The target is a putative bacterial pterin-4-alpha-carbinolamine dehydratase.

Target sequence: MSNTPEGWQQRDNALHREFDFADFSAAFAFMTRVAMLAERHGHHPDWSNSWNRVRISLCSHDAGGVVTQRDIDLAHDISALLDAAS

Starting nanobody, numbered sequentially along the chain: QVQLQESGGGLVQAGGSLRLSCAASGTLSGLYIMGWYRQAPGKEREFVATIADAALTDYADSVKGRFTISRDNAKNTVYLQMNSLKPEDTAVYYCAVTLLNFWRFSESKKYWGQGTQVTVSS

The two are predicted to dock like this:
């Protein structure tokens, strides 16, 4: 049993999740909020965006490219952004 | 290349107020986040507040309700209004700007100011 946050997949020593939004504006707003979380955590994701889709991966490069608790904590806060939108 | 200039620091009595300003110059285009951080003697630099636009802000729990971040886009300037100051707020306050890379977050660029001293006397 891994401590993988709900909605995320752990593979290749990283946490991964894909997010789909209604349009680019919604995806853009989400990415902006993720960036603000990264500043709060002092821990930065990797991401890509295509129109309404955002892909995020989290690993700790300074720990040798593995998942740490910092990745898990950030993943939880990122997922919480979706809950706040409801 | 972005250059940041903080101002507004100084000595103030507990319960008082200060307003910090940070003027950004150079190339600021696309999406960017401006923010304030602080470092007390013997401690690590800590997050204080960030702003992406006038309505999208975030604050450290220790300053929420007392500090307000705002920005003037015409002047590329971010402000930190600090009310109800406490001795624990004593620190060097740093302005920062993060230029976001939509393609890869790790290619975003972060720039720091030189810092401005805030001292709150009891």
């Amino acid at each position: 049993m891994s401590n993988t946050p709900e909605g995320w997949q752990q593979r290749d020593n990283a946490l991964h999740r894909e997010f789909d939004f209604a349009d680019f504006s919604a995806a853009f707003a989400f990415m902006t909020r993720v960036a603000m979380l990264a500043e709060r955590h002092g821990h930065h994701p990797d991401w890509s965006n295509s129109w309404n889709r955002v892909r995020i991966s989290l690993c700790s490069h300074d720990a040798g490219g593995v998942v740490t608790q910092r990745d898990i904590d950030l993943a939880h806060d990122i997922s919480a952004l979706l809950d706040a939108a409801s | 290349q972005v250059q940041l200039q903080e101002s507004g620091g100084g000595l103030v009595q507990a319960g008082g107020s200060l307003r910090l300003s940070c003027a950004a110059s150079g190339t600021l285009s696309g999406l960017y986040i401006m923010g304030w951080y602080r470092q007390a003697p013997g401690k690590e630099r800590e997050f204080v507040a960030t702003i992406a636009d006038a309505a999208l802000t975030d604050y450290a729990d220790s300053v929420k309700g007392r500090f307000t971040i705002s920005r003037d886009n015409a002047k590329n300037t971010v402000y930190l209004q600090m009310n109800s100051l406490k001795p624990e707020d004593t620190a060097v306050y740093y302005c920062a700007v993060t230029l976001l890379n939509f393609w890869r977050f790790s290619e975003s660029k972060k720039y720091w100011g030189q810092g401005t001293q805030v001292t709150v006397s009891s």

Nothing here comes from a binding measurement: every structure and every effect is a prediction.

The first design combines L56V, D58G, T98R and L100F, and it scores below the starting nanobody. Originally, L56 in CDR2 lies against target T32, R33 and M36, while D58 forms a salt bridge with target R40. In CDR3, T98 hydrogen-bonds to target E39 and L100 touches target A35. The model cannot place the mutant reliably, so its contacts are unknown. Glycine cannot make that salt bridge, but any of the mutations could be responsible.

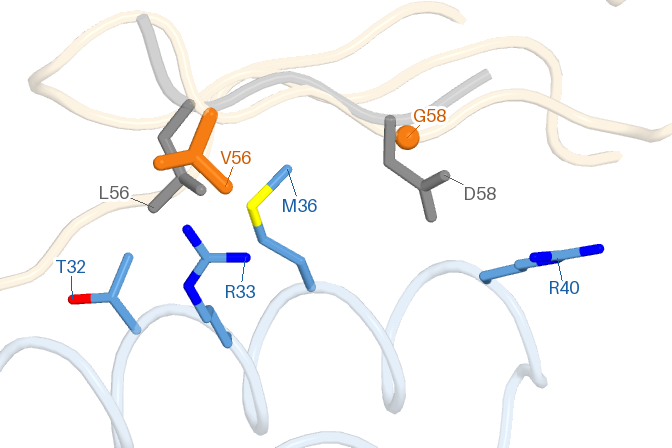
L56V and D58G near target T32, R33, M36 and R40, with old side chains gray, new ones orange and target residues blue. Dashes in these pictures mark polar contacts in a single prediction; some don't hold up in repeat predictions, and the text doesn't count them.

With A52L, T57I, F102M and W103A, the modelled interaction gets stronger. In CDR2, residue 52 shifts from target M36 to T32. In CDR3, M102 keeps the phenylalanine's packing against target F28 and M31 and its backbone hydrogen bond to target W47, and now packs against W47 too. A flexible methionine may fit this hydrophobic patch better than a rigid ring, though its effect isn't isolated. Positions 57 and 103 only graze the target before and after. All four mutations carry forward into the current lead.

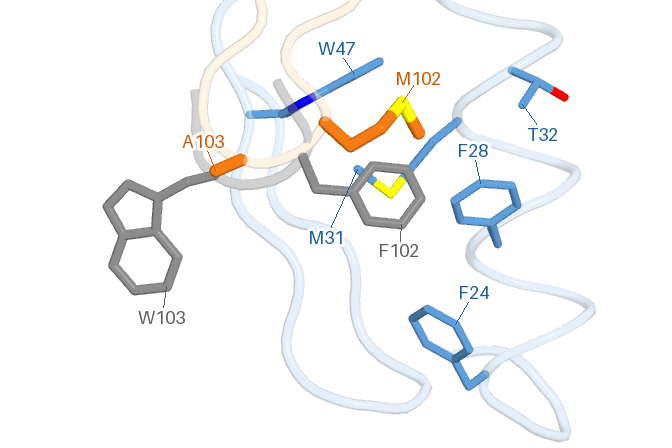
F102M and W103A with target F24, F28, M31, T32 and W47.

D58Q on its own comes out behind the current lead in the prediction. The aspartate both packs against target R40 and pairs with its positive charge. Neutral glutamine does neither and rests on target M36, which suggests the charge pair is worth having.

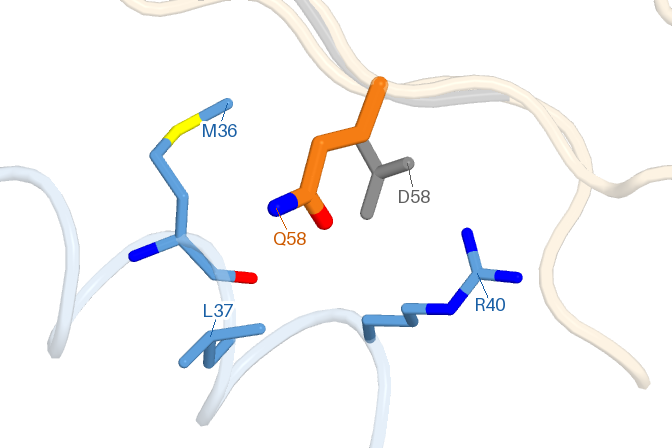
D58Q beside target M36, L37 and R40.

M102Q makes the nanobody less likely to bind, by the model. Glutamine keeps the backbone bond to target W47 and the contact with F28, and it reaches target F24 and hydrogen-bonds to N49. However, it gives up packing on target M31 and W47. A polar amide is probably a poor replacement for methionine among these greasy side chains, even with a new hydrogen bond.

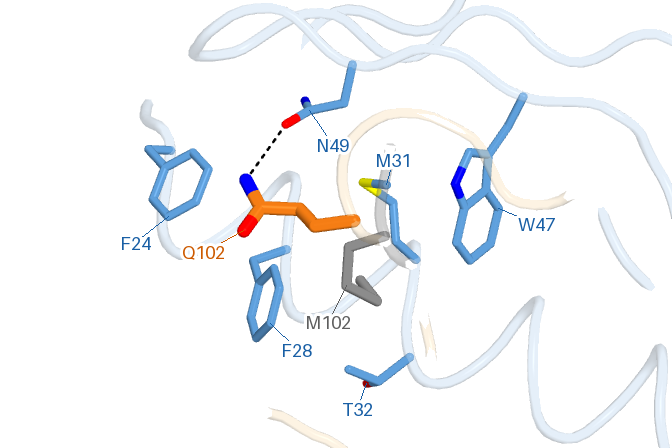
M102Q among target F24, F28, M31, T32, W47 and N49.

Next come L31Y, I51L, D58E and N101S, which together score below the current lead. Y31 in CDR1 sits on target F28 as leucine did, residue 51 stays marginal, and S101 makes a backbone hydrogen bond to target W47. E58 preserves the salt bridge with target R40, but its longer side chain packs on M36 instead of R40. The contacts give no clear reason for the drop.

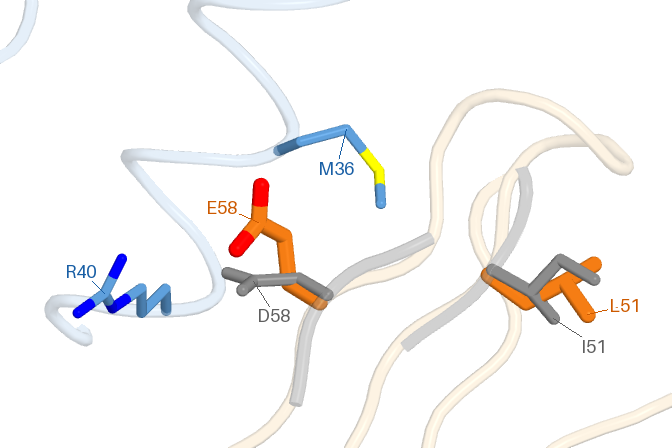
D58E and I51L near target M36 and R40.

The modelled interaction gets much weaker with L56I, D58E, L100N and F105H. In the current lead, CDR3's F105 covers target A35, A38, H44, P45 and W47, and L100 also touches A35. Making both more polar plausibly costs hydrophobic packing. The CDR2 mutations could also disturb contacts with target R33, M36 and R40. No dependable pose emerges to help separate these possibilities.

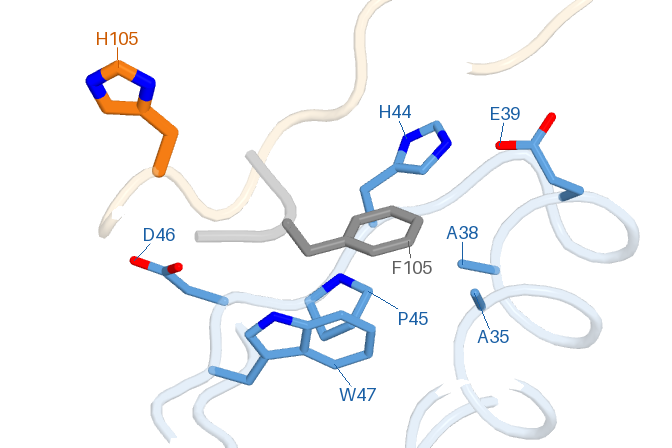
F105H, overlaid on the earlier design's pose, with target A35, A38, H44, P45 and W47.

L100G alone comes out behind in the prediction. Leucine packs against A35 on the target's helix, whereas glycine makes no consistent contact. Since alanine is so small, the binder probably has to supply the bulk here, and glycine may also loosen CDR3.

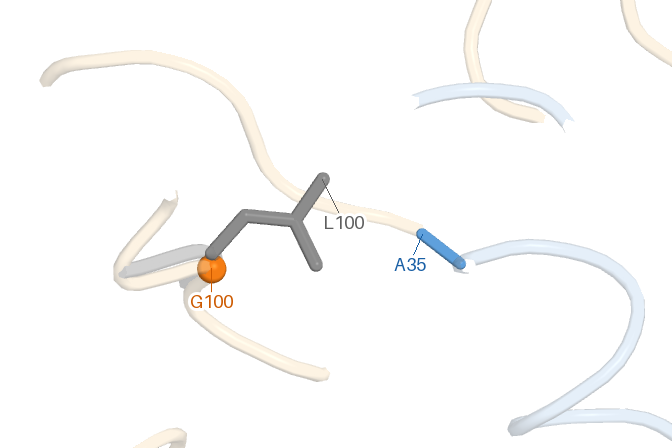
L100G next to target A35.

In CDR1, I33M scores below the current lead. Methionine touches the same target residues as isoleucine: A35, M36 and E39. Around it, binder F47 and T50 gain packing on E39 while T98 loses it. These shifts don't clearly explain the result, though the stiffer, branched isoleucine may simply fit better.

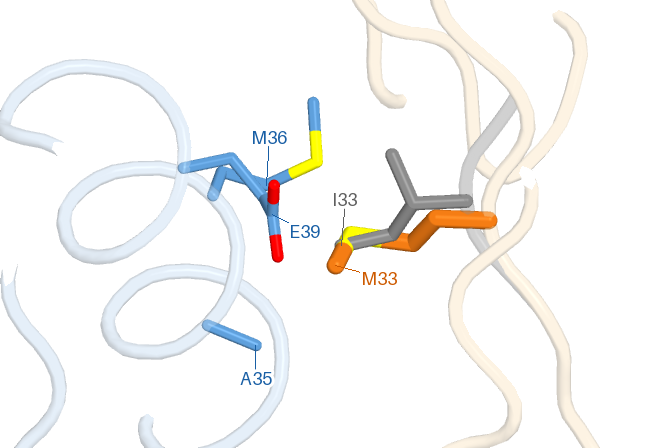
I33M against target A35, M36 and E39.

D58N weakens the modelled interaction. Asparagine is nearly the same size as aspartate but uncharged. It loses the salt bridge and only brushes target R40 and M36, and nearby binder L56 comes off target R33. Together with D58Q, this points to the negative charge as important.

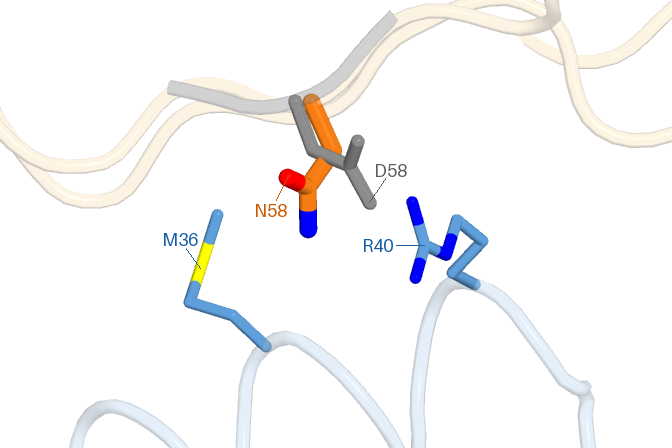
D58N beside target M36 and R40.

By the model, I33T is less likely to bind than the current lead. Threonine keeps the branched shape but is smaller and more polar. It loses target A35 and hardly reaches M36 and E39, while the binder's other contacts with E39 shift as they did with I33M. Both results are consistent with a site that suits isoleucine's particular size and shape.

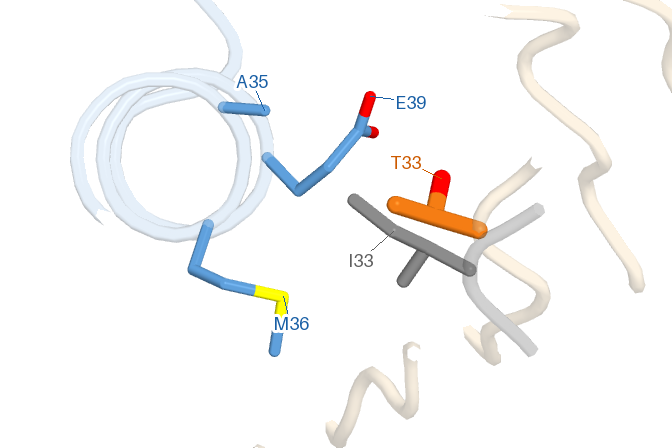
I33T with target A35, M36 and E39.

A design with L52M, Y59W, L100G and S106N falls far behind in the prediction. M52 adds target M36 to its T32 contact, W59 keeps the backbone hydrogen bond to target R40, and N106 packs on target D46. On the other hand, G100 again leaves target A35, and framework Y37 loses its hydrogen bond to target E39. L100G is unfavorable alone and probably contributes, but the contacts don't explain the larger drop.

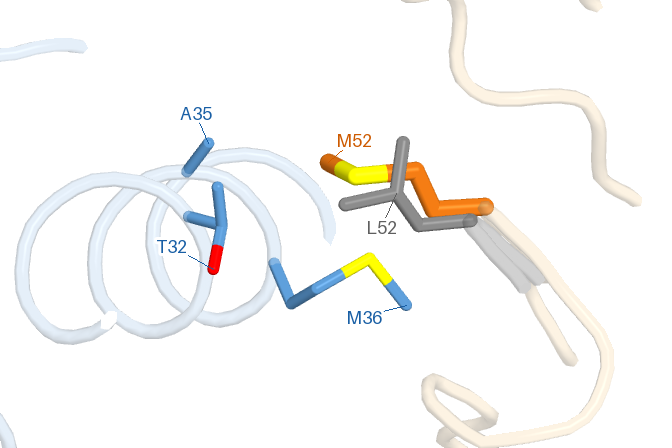
L52M near target T32, A35 and M36.

F105L scores above the current lead. Leucine retains the packing on target A35, H44, P45 and W47 and lets go of A38. Elsewhere, binder I33 loses target A35 and binder Y37 loses its bond to target E39. The contacts alone don't account for a gain, but a smaller hydrophobic side chain may sit more comfortably between the target's helix and loop. This design becomes the current lead.

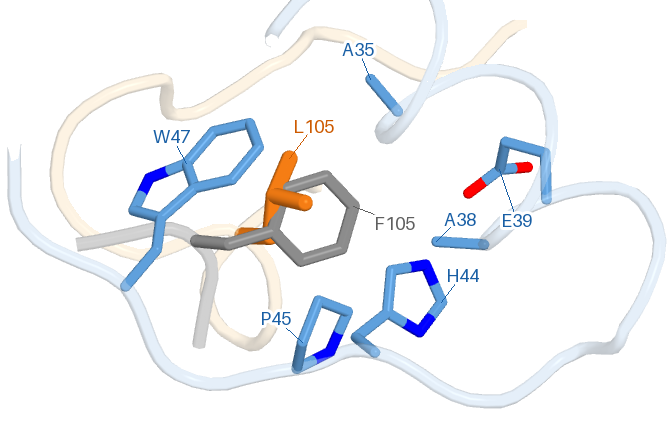
F105L among target A35, A38, E39, H44, P45 and W47.

D58K, T98N, L100D and S106I together leave the nanobody far less likely to bind, by the model. There is no trustworthy pose, so the explanation rests on the old contacts. Lysine would put a positive charge where aspartate paired with target R40, and D100 would put a carboxylate where leucine covered target A35. T98N also alters a hydrogen-bond partner of target E39, while S106 only skimmed target H44. The charge changes are plausible culprits, but neither is tested alone.

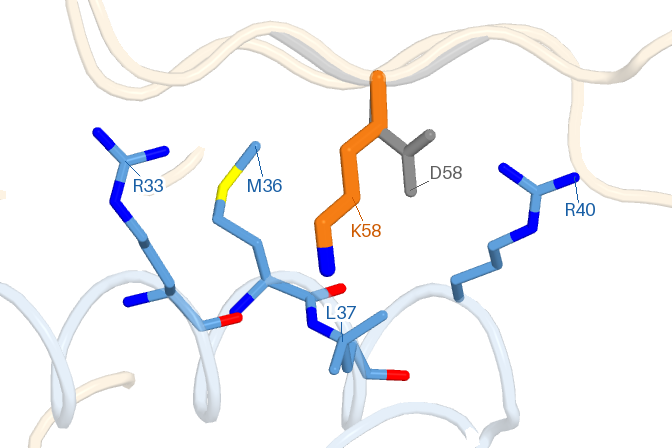
D58K, overlaid on the earlier design's pose, with target R33, M36, L37 and R40.

The combination of T50P, A103S, L105W and K110R comes out behind in the prediction. P50 packs on target M36 and E39, S103 bonds backbone to backbone with target N49, and R110 keeps the E39 salt bridge while adding a hydrogen bond to target H44. W105 trades target A35 for D46 and makes a backbone bond to W47.

Meanwhile, binder M102 loses its own backbone bond to target W47, binder D58 stops packing on target R40, and framework K64 comes close to that like-charged arginine. The bulky tryptophan may be displacing CDR3, though the other mutations could matter as much.

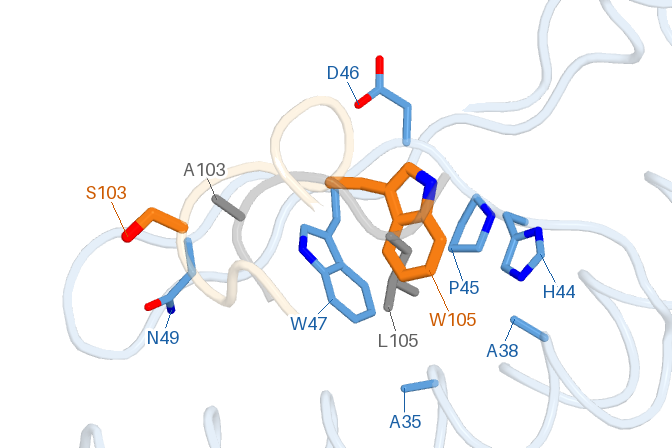
L105W and A103S with target A35, H44, P45, D46, W47 and N49.

A55E scores about level with the current lead and is not kept. Neither alanine nor glutamate at this CDR2 position makes a lasting contact with the target. Neighboring L56 picks up target M36, without a noticeable predicted benefit.

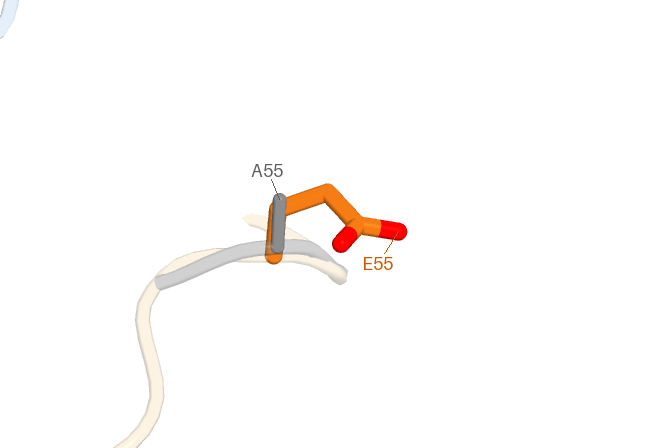
A55E, with no target residue near enough to be drawn.

With I51V, D53S, A54E and S106R, the modelled interaction gets stronger. In CDR2, residue 51 still only grazes target M36, and residues 53 and 54 stay off the target. In CDR3, the short S106 hardly reached target H44, whereas arginine packs against it and forms a salt bridge with target D46. Binder L56 also gains target M36, and binder M102 gains target T32. The new charge pair is the likeliest explanation, although S106R isn't tested separately. All four mutations are kept.

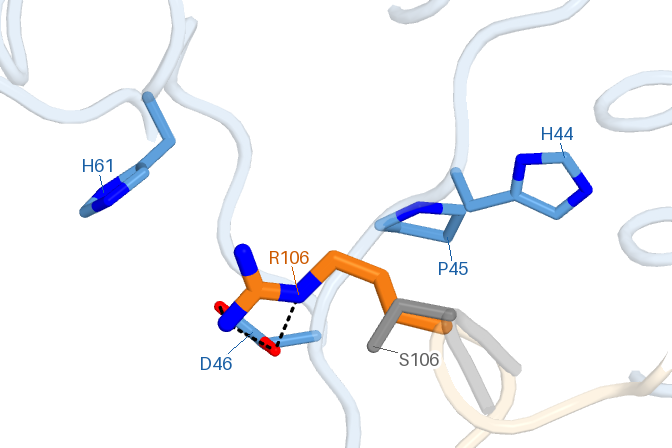
S106R with target H44, P45, D46 and H61.

That design is the best overall, scoring far above the start with a confidently predicted interface. It carries I51V, A52L, D53S, A54E, T57I, F102M, W103A, F105L and S106R.

Final sequence: QVQLQESGGGLVQAGGSLRLSCAASGTLSGLYIMGWYRQAPGKEREFVATVLSEALIDYADSVKGRFTISRDNAKNTVYLQMNSLKPEDTAVYYCAVTLLNMARLRESKKYWGQGTQVTVSS

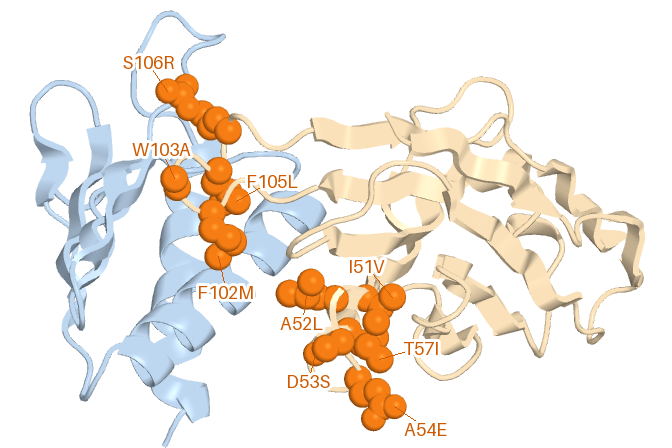
The final complex, with the target pale blue, the binder pale orange and side chains that differ from the start shown as orange spheres.

For this target, the predictions favor hydrophobic side chains that fit along the helix from F28 to R40 and against the neighboring H44 to W47 stretch. On the binder, single mutations support isoleucine at 33 against target M36 and E39, leucine at 100 over target A35, methionine rather than glutamine at 102 by target F28, M31 and W47, and leucine rather than phenylalanine at 105. Binder L31, L52 and L56 add packing, though their individual contributions are untested.

The predictions also favor complementary charges: binder D58 opposite target R40, binder K110 with the hydrogen-bonding T98 at target E39, and probably binder R106 opposite target D46. Of these, D58 has the firmest support. They disfavor neutralizing 58, removing the side chain at 100, and putting polar residues at 33 or 102. Extra hydrogen bonds or bulk are no guarantee of stronger predicted binding, particularly when existing packing is lost.